The target is an Hpt domain-containing protein from Planctomycetota.

Target sequence: MIRLKNMDSVQPIYSQLACDPEIADIVDMFVSEIPGRVEKMLRQLNEKNWDELQRTAHQLKGSAGSYGFEPLSPSAHRVEQAIRNGEPEETIRQCVVELIDLCGQVRCGRPE

Starting nanobody, numbered sequentially like the target: EVQLVESGGGLVQAGGSLRLSCVASGITIPDQFVAWYRQPPGNERDWVATIYFGGIFYADSVKGRFTVSRDNAKNTLYLQMNSLEPEDTATYYCWDVTPDIWGQGTLVTVSS

Folding the sequences together gives this model.
């Protein structure tokens, strides 16, 4: 029951900057790179490379904001904070899972 | 209590196909963040694919050849592997990121 809270709904996340032709190609590249970033975070989590994971989350927070995917930034920030504050590994794992779930909602293009 | 069991591994010729299963008990697959990993002989575990709430991320090396699916009625996650290459030889594991549970693995050998 408690574990089901994170399954309320799946909504696509589009770039707030999708209408800008100068940004569209960069937005597409950001989206195409997401599976690689997911792989990196999971590897860092599994290896308990907290410093690398914090750095990856920081970079994702910045690039997501820059390319108009603001909903990812608070989640990436929570990963950074959990590591920085020395929170339990289970908490860090949950924060990473939540960030990856948001990464999976990211879409190229514009809402229909 | 909480357990993941992989099966379906075996010997297959290059170009062939194989379907792996990950059966869960003590947890419900749709409620969990589960990933497929593989460990080539003598090497570290490599990420293969991650099932998230709204979809699946694939590693570049398997994208287009491997497909993850699930059967919620059977509490089972599947990995369909097509166009297998000798480099796909590994023990394949499923990993539930939270609570950090791994299966025992199933061996896949791809002969040339």
């Amino acid at each position: 029951m408690i574990r089901l809270k994170n399954m309320d709904s799946v909504q696509p996340i589009y770039s707030q900057l999708a209408c800008d032709p100068e940004i569209a190609d960069i937005v597409d590249m950001f989206v195409s790179e997401i599976p690689g970033r997911v792989e990196k975070m999971l590897r860092q989590l599994n290896e308990k490379n907290w410093d690398e994971l914090q750095r990856t989350a920081h970079q994702l927070k910045g690039s997501a904001g820059s390319y108009g995917f603001e909903p990812l930034s608070p989640s990436a920030h929570r990963v950074e904070q959990a590591i920085r504050n020395g929170e339990p590994e289970e908490t860090i794992r949950q924060c990473v899972v939540e960030l990856i779930d948001l990464c999976g909602q990211v879409r190229c293009g514009r809402p229909e | 209590e909480v357990q993941l069991v992989e099966s379906g591994g075996g010997l297959v010729q290059a170009g062939g196909s194989l379907r792996l299963s990950c059966v869960a008990s003590g947890i419900t697959i749709p409620d969990q963040f589960v990933a497929w990993y593989r460990q080539p002989p003598g090497n570290e575990r490599d990420w293969v694919a991650t099932i998230y709430f709204g979809g699946i991320f694939y590693a570049d090396s398997v994208k287009g050849r491997f497909t993850v699916s699930r059967d919620n009625a059977k509490n089972t996650l599947y990995l369909q592997m097509n166009s297998l290459e000798p480099e796909d030889t590994a023990t394949y594991y499923c990993w539930d990121v939270t609570p950090d549970i791994w299966g025992q693995g199933t061996l896949v050998t791809v002969s040339s």

All structures and outcomes here come from computational prediction, and real binding may differ.

## Candidate 1

The first candidate combined P30K+Y52F+F57H+V97L. Binder P30 had no steady contact, Y52 hydrogen-bonded to the target's G104 backbone, F57 covered target I34, P35, V38, I100, C103 and G104, and V97 met the target's own V97. Predicted affinity was far lower, with no reliable pose. No single edit could be blamed, and the starting design remained the template.

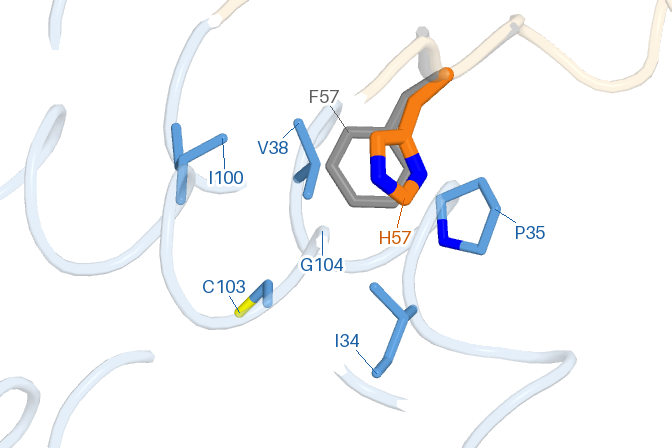
F57H overlaid on the template's pose near P35, V38 and G104, with the old side chain gray, the new one orange and target residues blue. Only one of the repeated predictions is pictured each time, with dashes for its possible hydrogen bonds; the text goes by what most predictions agree on, which may be fewer bonds.

## Candidate 2

In P30Y+F53H+F57I+T98Y, two edits altered CDR2's aromatic contacts: F57, and F53, which lay against target M7, V10 and D101. CDR3's T98 only grazed the target. This set ranked far lower and was dropped. Without a credible complex, its edits could not be judged separately.

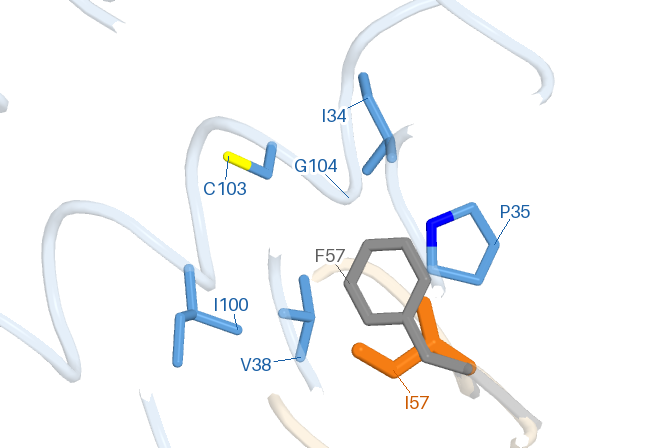
F57I overlaid on the template's pose beside target I34, P35, V38 and G104.

## Candidate 3

F33L changed a CDR1 residue that rested on target L42, V97 and I100. It was predicted to strengthen binding and became the template. Leucine kept V97 and I100 while giving up L42, suggesting that a smaller hydrophobic side chain fitted this patch more comfortably.

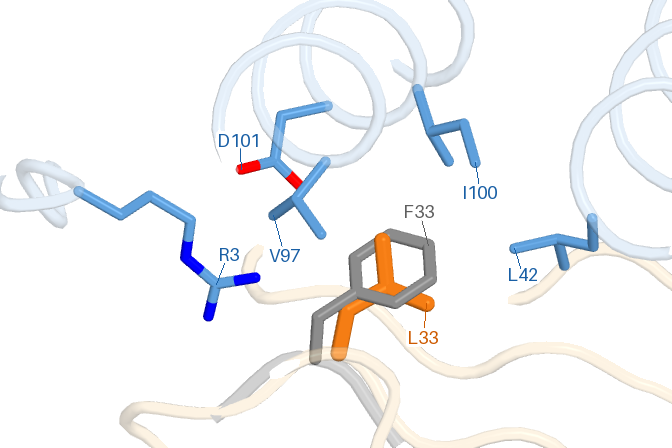
F33L with target L42, V97 and I100.

## Candidate 4

D100Y replaced a CDR3 aspartate that formed a salt bridge with target R93 but also sat near the like-charged E89. The candidate scored far below the template and was discarded. No dependable pose emerged; a bulky ring may have been hard to accommodate beside R93.

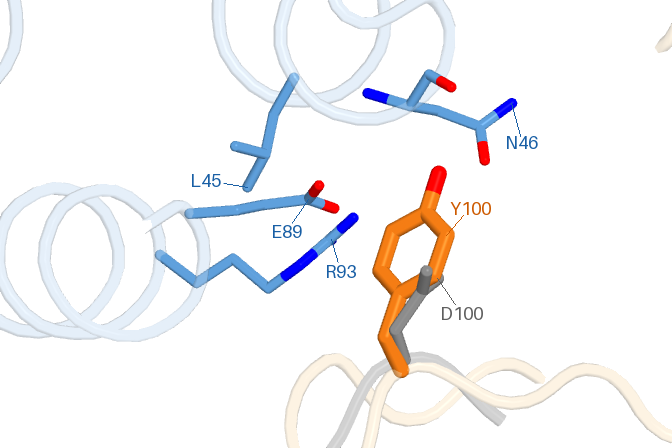
D100Y overlaid on the template's pose near target E89 and R93.

## Candidate 5

L33W revisited the CDR1 leucine lying against target V97 and I100. Predicted affinity was lower, so leucine stayed. Tryptophan also reached target D101, but the pose shifted, and binder Y52 and F57 lost interactions with target G104. The larger ring probably displaced CDR2.

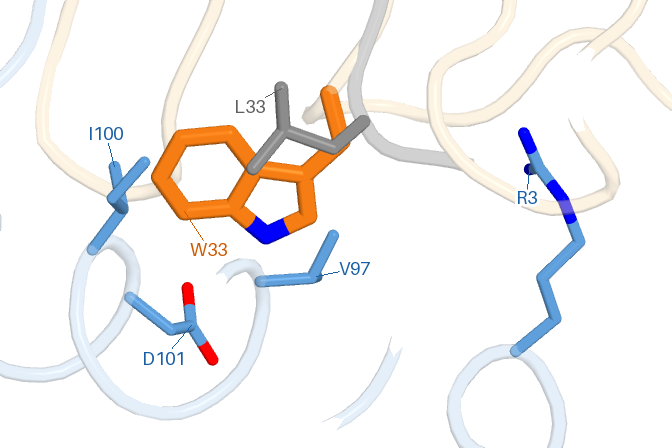
L33W with target V97, I100 and D101.

## Candidate 6

Next came I29L+Y52N+F57L+W95Y. Binder I29 had no steady contact, Y52 and F57 met target G104, and W95 in CDR3 leaned on target L42 and N46. The combination was predicted to diminish binding sharply and was set aside. Three aromatic contacts had changed together, and no trustworthy pose showed which mattered.

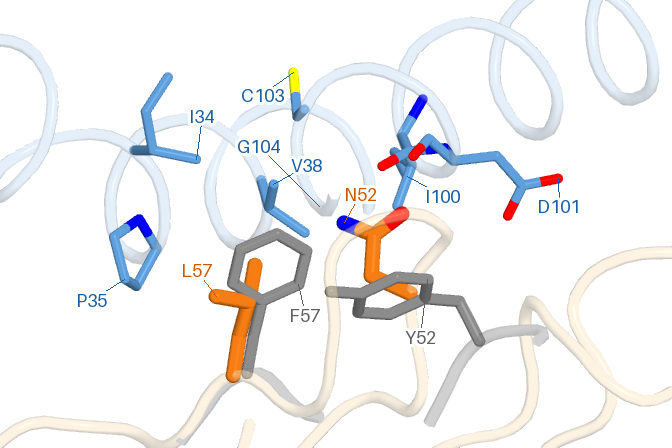
F57L and Y52N overlaid on the template's pose near target P35, V38 and G104.

## Candidate 7

I29F+T50R+Y52R+D100H altered the noncontacting I29, T50 against target L42, Y52 at target G104, and the binder's salt bridge to R93. It ranked far below the template, which was retained. The binder could not be placed reliably. Arginine beside hydrophobic L42 was one possible liability, though untested alone.

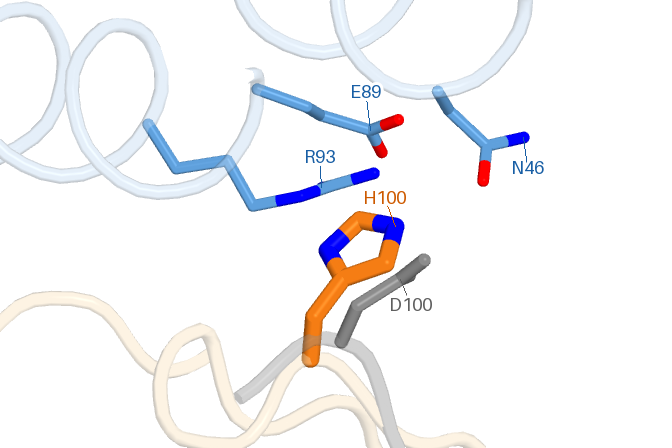
D100H overlaid on the template's pose near target N46, E89 and R93.

## Candidate 8

D31E+F57R+V97I+T98L changed two marginal contacts, D31 and T98, and two firmer ones. F57 covered target I34, P35, V38 and G104, while binder V97 touched target L42 and V97 and made a backbone hydrogen bond to R93. Predicted affinity was much lower, and the template stood. No convincing pose resulted, although charge on F57's nonpolar patch was a plausible cost.

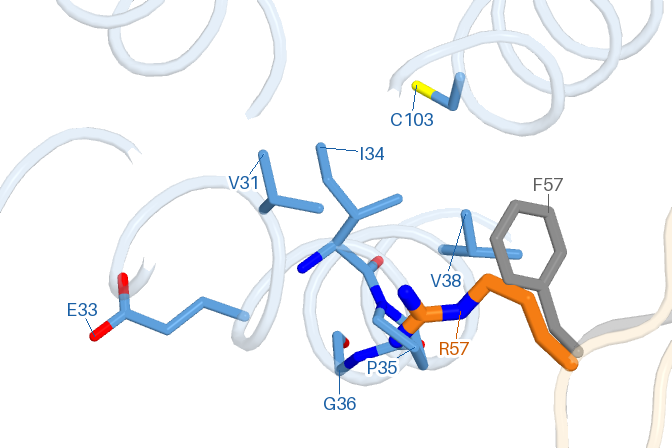
F57R overlaid on the template's pose near target I34, P35 and V38.

## Candidate 9

D100N swapped the aspartate between target R93 and E89 for its neutral amide. This candidate scored above the template and replaced it. Asparagine still lay against R93 without the salt bridge, and binder T98 gained hydrogen bonds to R93 and Q94. Relieving repulsion from E89 at nearly unchanged size likely let CDR3 settle better.

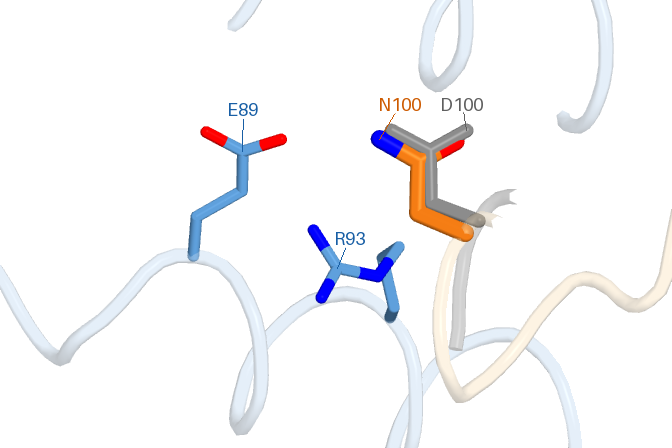
D100N with target E89 and R93.

## Candidate 10

P30S+Y52K+G54A+G55N fell mainly in CDR2. Binder Y52 hydrogen-bonded to the target's G104 backbone, G54 brushed target M7, and P30 and G55 had no steady partners. The set was predicted to boost binding, and all four edits were carried forward.

K52 lay against target V97 and formed a salt bridge with D101, while N55 hydrogen-bonded to the D101 backbone and took over contact with G104. S30 and A54 made little or no contact. Binder T98 gained target E90, but F53 lost target K5 and its hydrogen bond to D101. The new polar pairing around D101 was the likeliest benefit, though no edit was isolated.

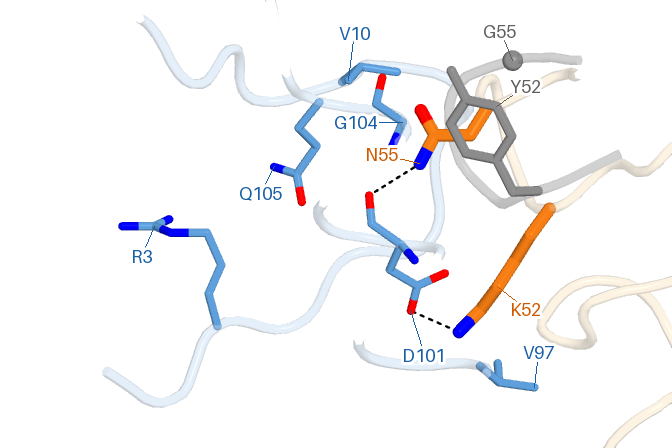
Y52K and G55N with target V97, D101 and G104.

## Candidate 11

A54S added a hydroxyl to a CDR2 residue that only skimmed target V10. Predicted affinity was essentially unchanged, and alanine was kept. Serine found no steady partner, as might be expected at the interface's edge, and a new hydrogen bond from binder N55 to the target's I100 backbone brought no evident benefit.

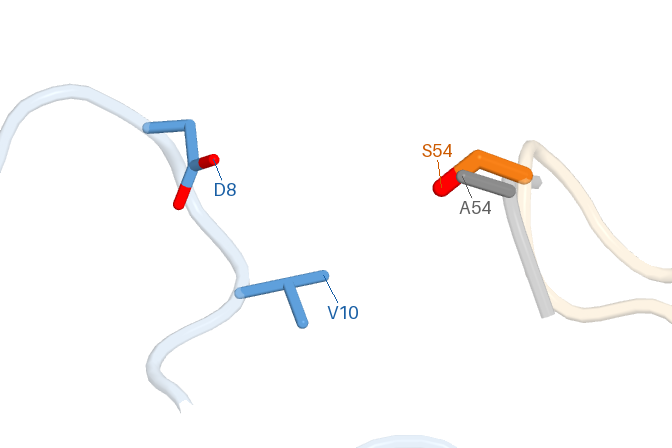
A54S with target D8 and V10.

## Candidate 12

V97W enlarged the CDR3 valine that sat against target L42 and V97 and bonded through its backbone to R93. The edit was predicted to weaken binding severely and was rejected. With no reliable pose, the cause was uncertain, but the site probably lacked room for an indole.

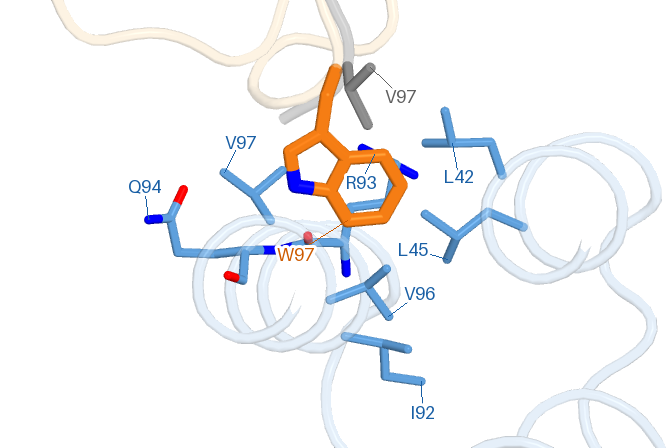
V97W overlaid on the template's pose among target L42, R93 and V97.

## Candidate 13

F57I, now alone, replaced the CDR2 ring spanning target I34, P35, V38, C103 and G104. It ranked higher and became the template. Isoleucine kept only P35 and G104, but framework W47 gained target V38 and L42, and N55 added a hydrogen bond to D101. The smaller side chain apparently let its neighbors approach more closely. The same edit had appeared in candidate 2, showing that a poorly ranked combination could hide a useful change.

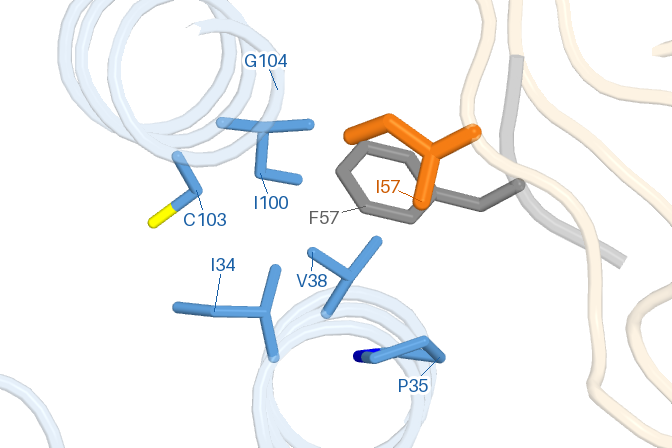
F57I with target I34, P35, V38 and G104.

## Candidate 14

L33W+K52H+I57W+Y58L changed L33 on target V97 and I100, K52 in its salt bridge with D101, I57 on P35 and G104, and Y58, which grazed P35. The candidate scored far below the template and was not kept.

The pose shifted. W33 hydrogen-bonded to target D101 and W57 reached I34 and V38, but H52 hardly met D101, L58 had no steady contact, and binder W47 lost P35, V38 and L42. The added bulk may have pried the surfaces apart, consistent with L33W alone, though the lost salt bridge could also have mattered.

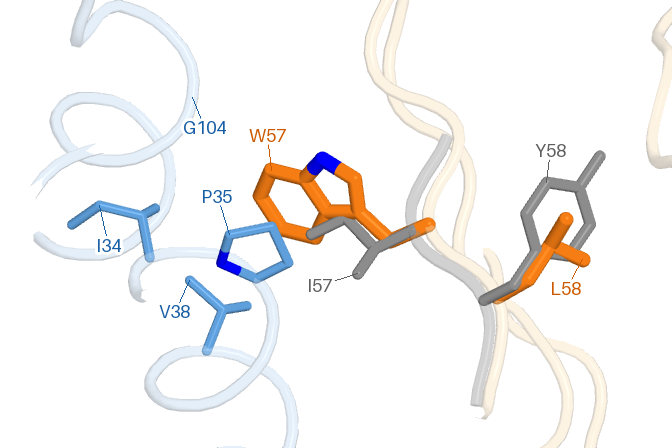
I57W and Y58L near target I34, P35 and V38, with the template overlaid on the new pose.

## Candidate 15

P99S replaced a CDR3 proline in slight contact with target E90 and R93. It ranked about level with the template, so proline remained. Serine had no steady contact. Binder I57 gained target V38 and C103, while binder V97 and T98 lost some interactions, and these changes may have canceled out.

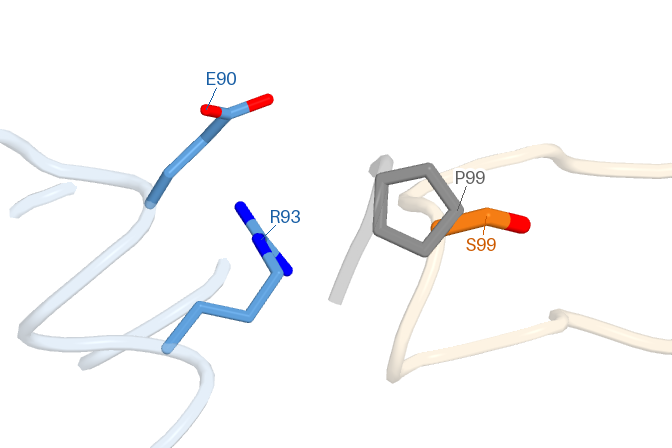
P99S with target E90 and R93.

## Candidate 16

V34T made a CDR1 residue more polar at a position without steady target contact. Predicted affinity was far lower, no credible pose was found, and valine stayed. Contacts did not explain this. The valine may have supported the nanobody's core and thus positioned L33.

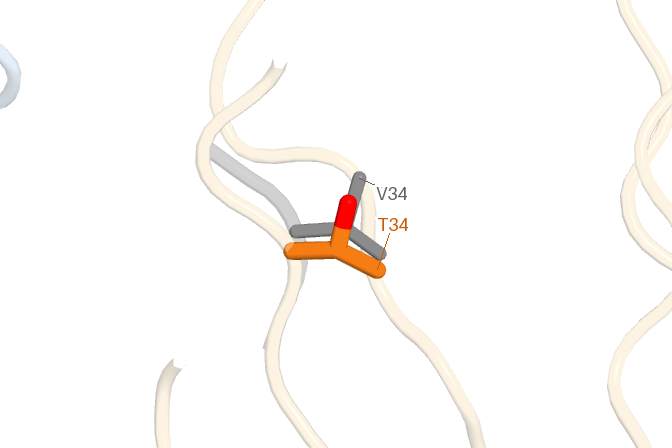
V34T, with no target residue close enough to be drawn.

## Candidate 17

T50K+K52G+I57S+N100S altered T50, which skimmed target L42 and I100, K52 at D101, I57 at P35 and G104, and N100 at R93. Together the edits were predicted to diminish binding greatly, and the template was kept. No dependable complex formed. Losing a salt bridge and a hydrophobic contact while adding charge near L42 could each have contributed.

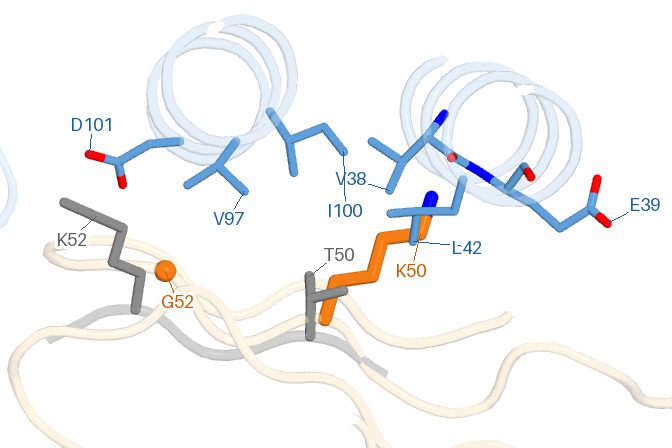
T50K and K52G overlaid on the template's pose near target L42, I100 and D101.

## What the predictions favored

The best design was candidate 13, carrying P30S+F33L+Y52K+G54A+G55N+F57I+D100N. It ranked far above the start, with a confidently predicted interface.

Final sequence: EVQLVESGGGLVQAGGSLRLSCVASGITISDQLVAWYRQPPGNERDWVATIKFANIIYADSVKGRFTVSRDNAKNTLYLQMNSLEPEDTATYYCWDVTPNIWGQGTLVTVSS

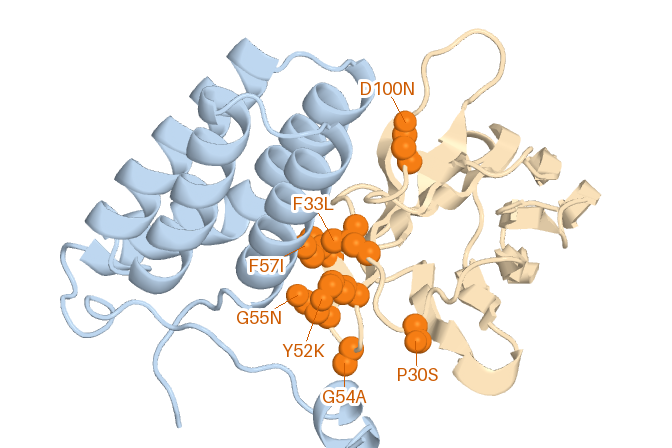
The final complex, with the target pale blue, the binder pale orange and side chains that differ from the start as orange spheres.

The predictions favored compact hydrophobic side chains against the target's nonpolar helical surface: binder L33 on V97 and I100, I57 on P35 and G104, and V97 on target L42 and V97. Binder W47 and W95 flanked these, covering target P35, V38, E39, L42 and N46, though neither was varied alone.

Polar partners suited the edges. Binder K52 and N55 engaged target D101, having been gained as part of a group. Neutral N100 was preferred to aspartate beside target R93 and E89, with binder T98 hydrogen-bonding to R93 and Q94. Binder positions 54 and 99 tolerated serine without benefit.

The predictions argued against tryptophan at binder positions 33 and 97, tyrosine at 100 and threonine at 34. Positive charge at 50 or 57 appeared only in poorly ranked combinations, so it remained suspect but unproven. Overall, close fit was favored over larger side chains that touched more of the target.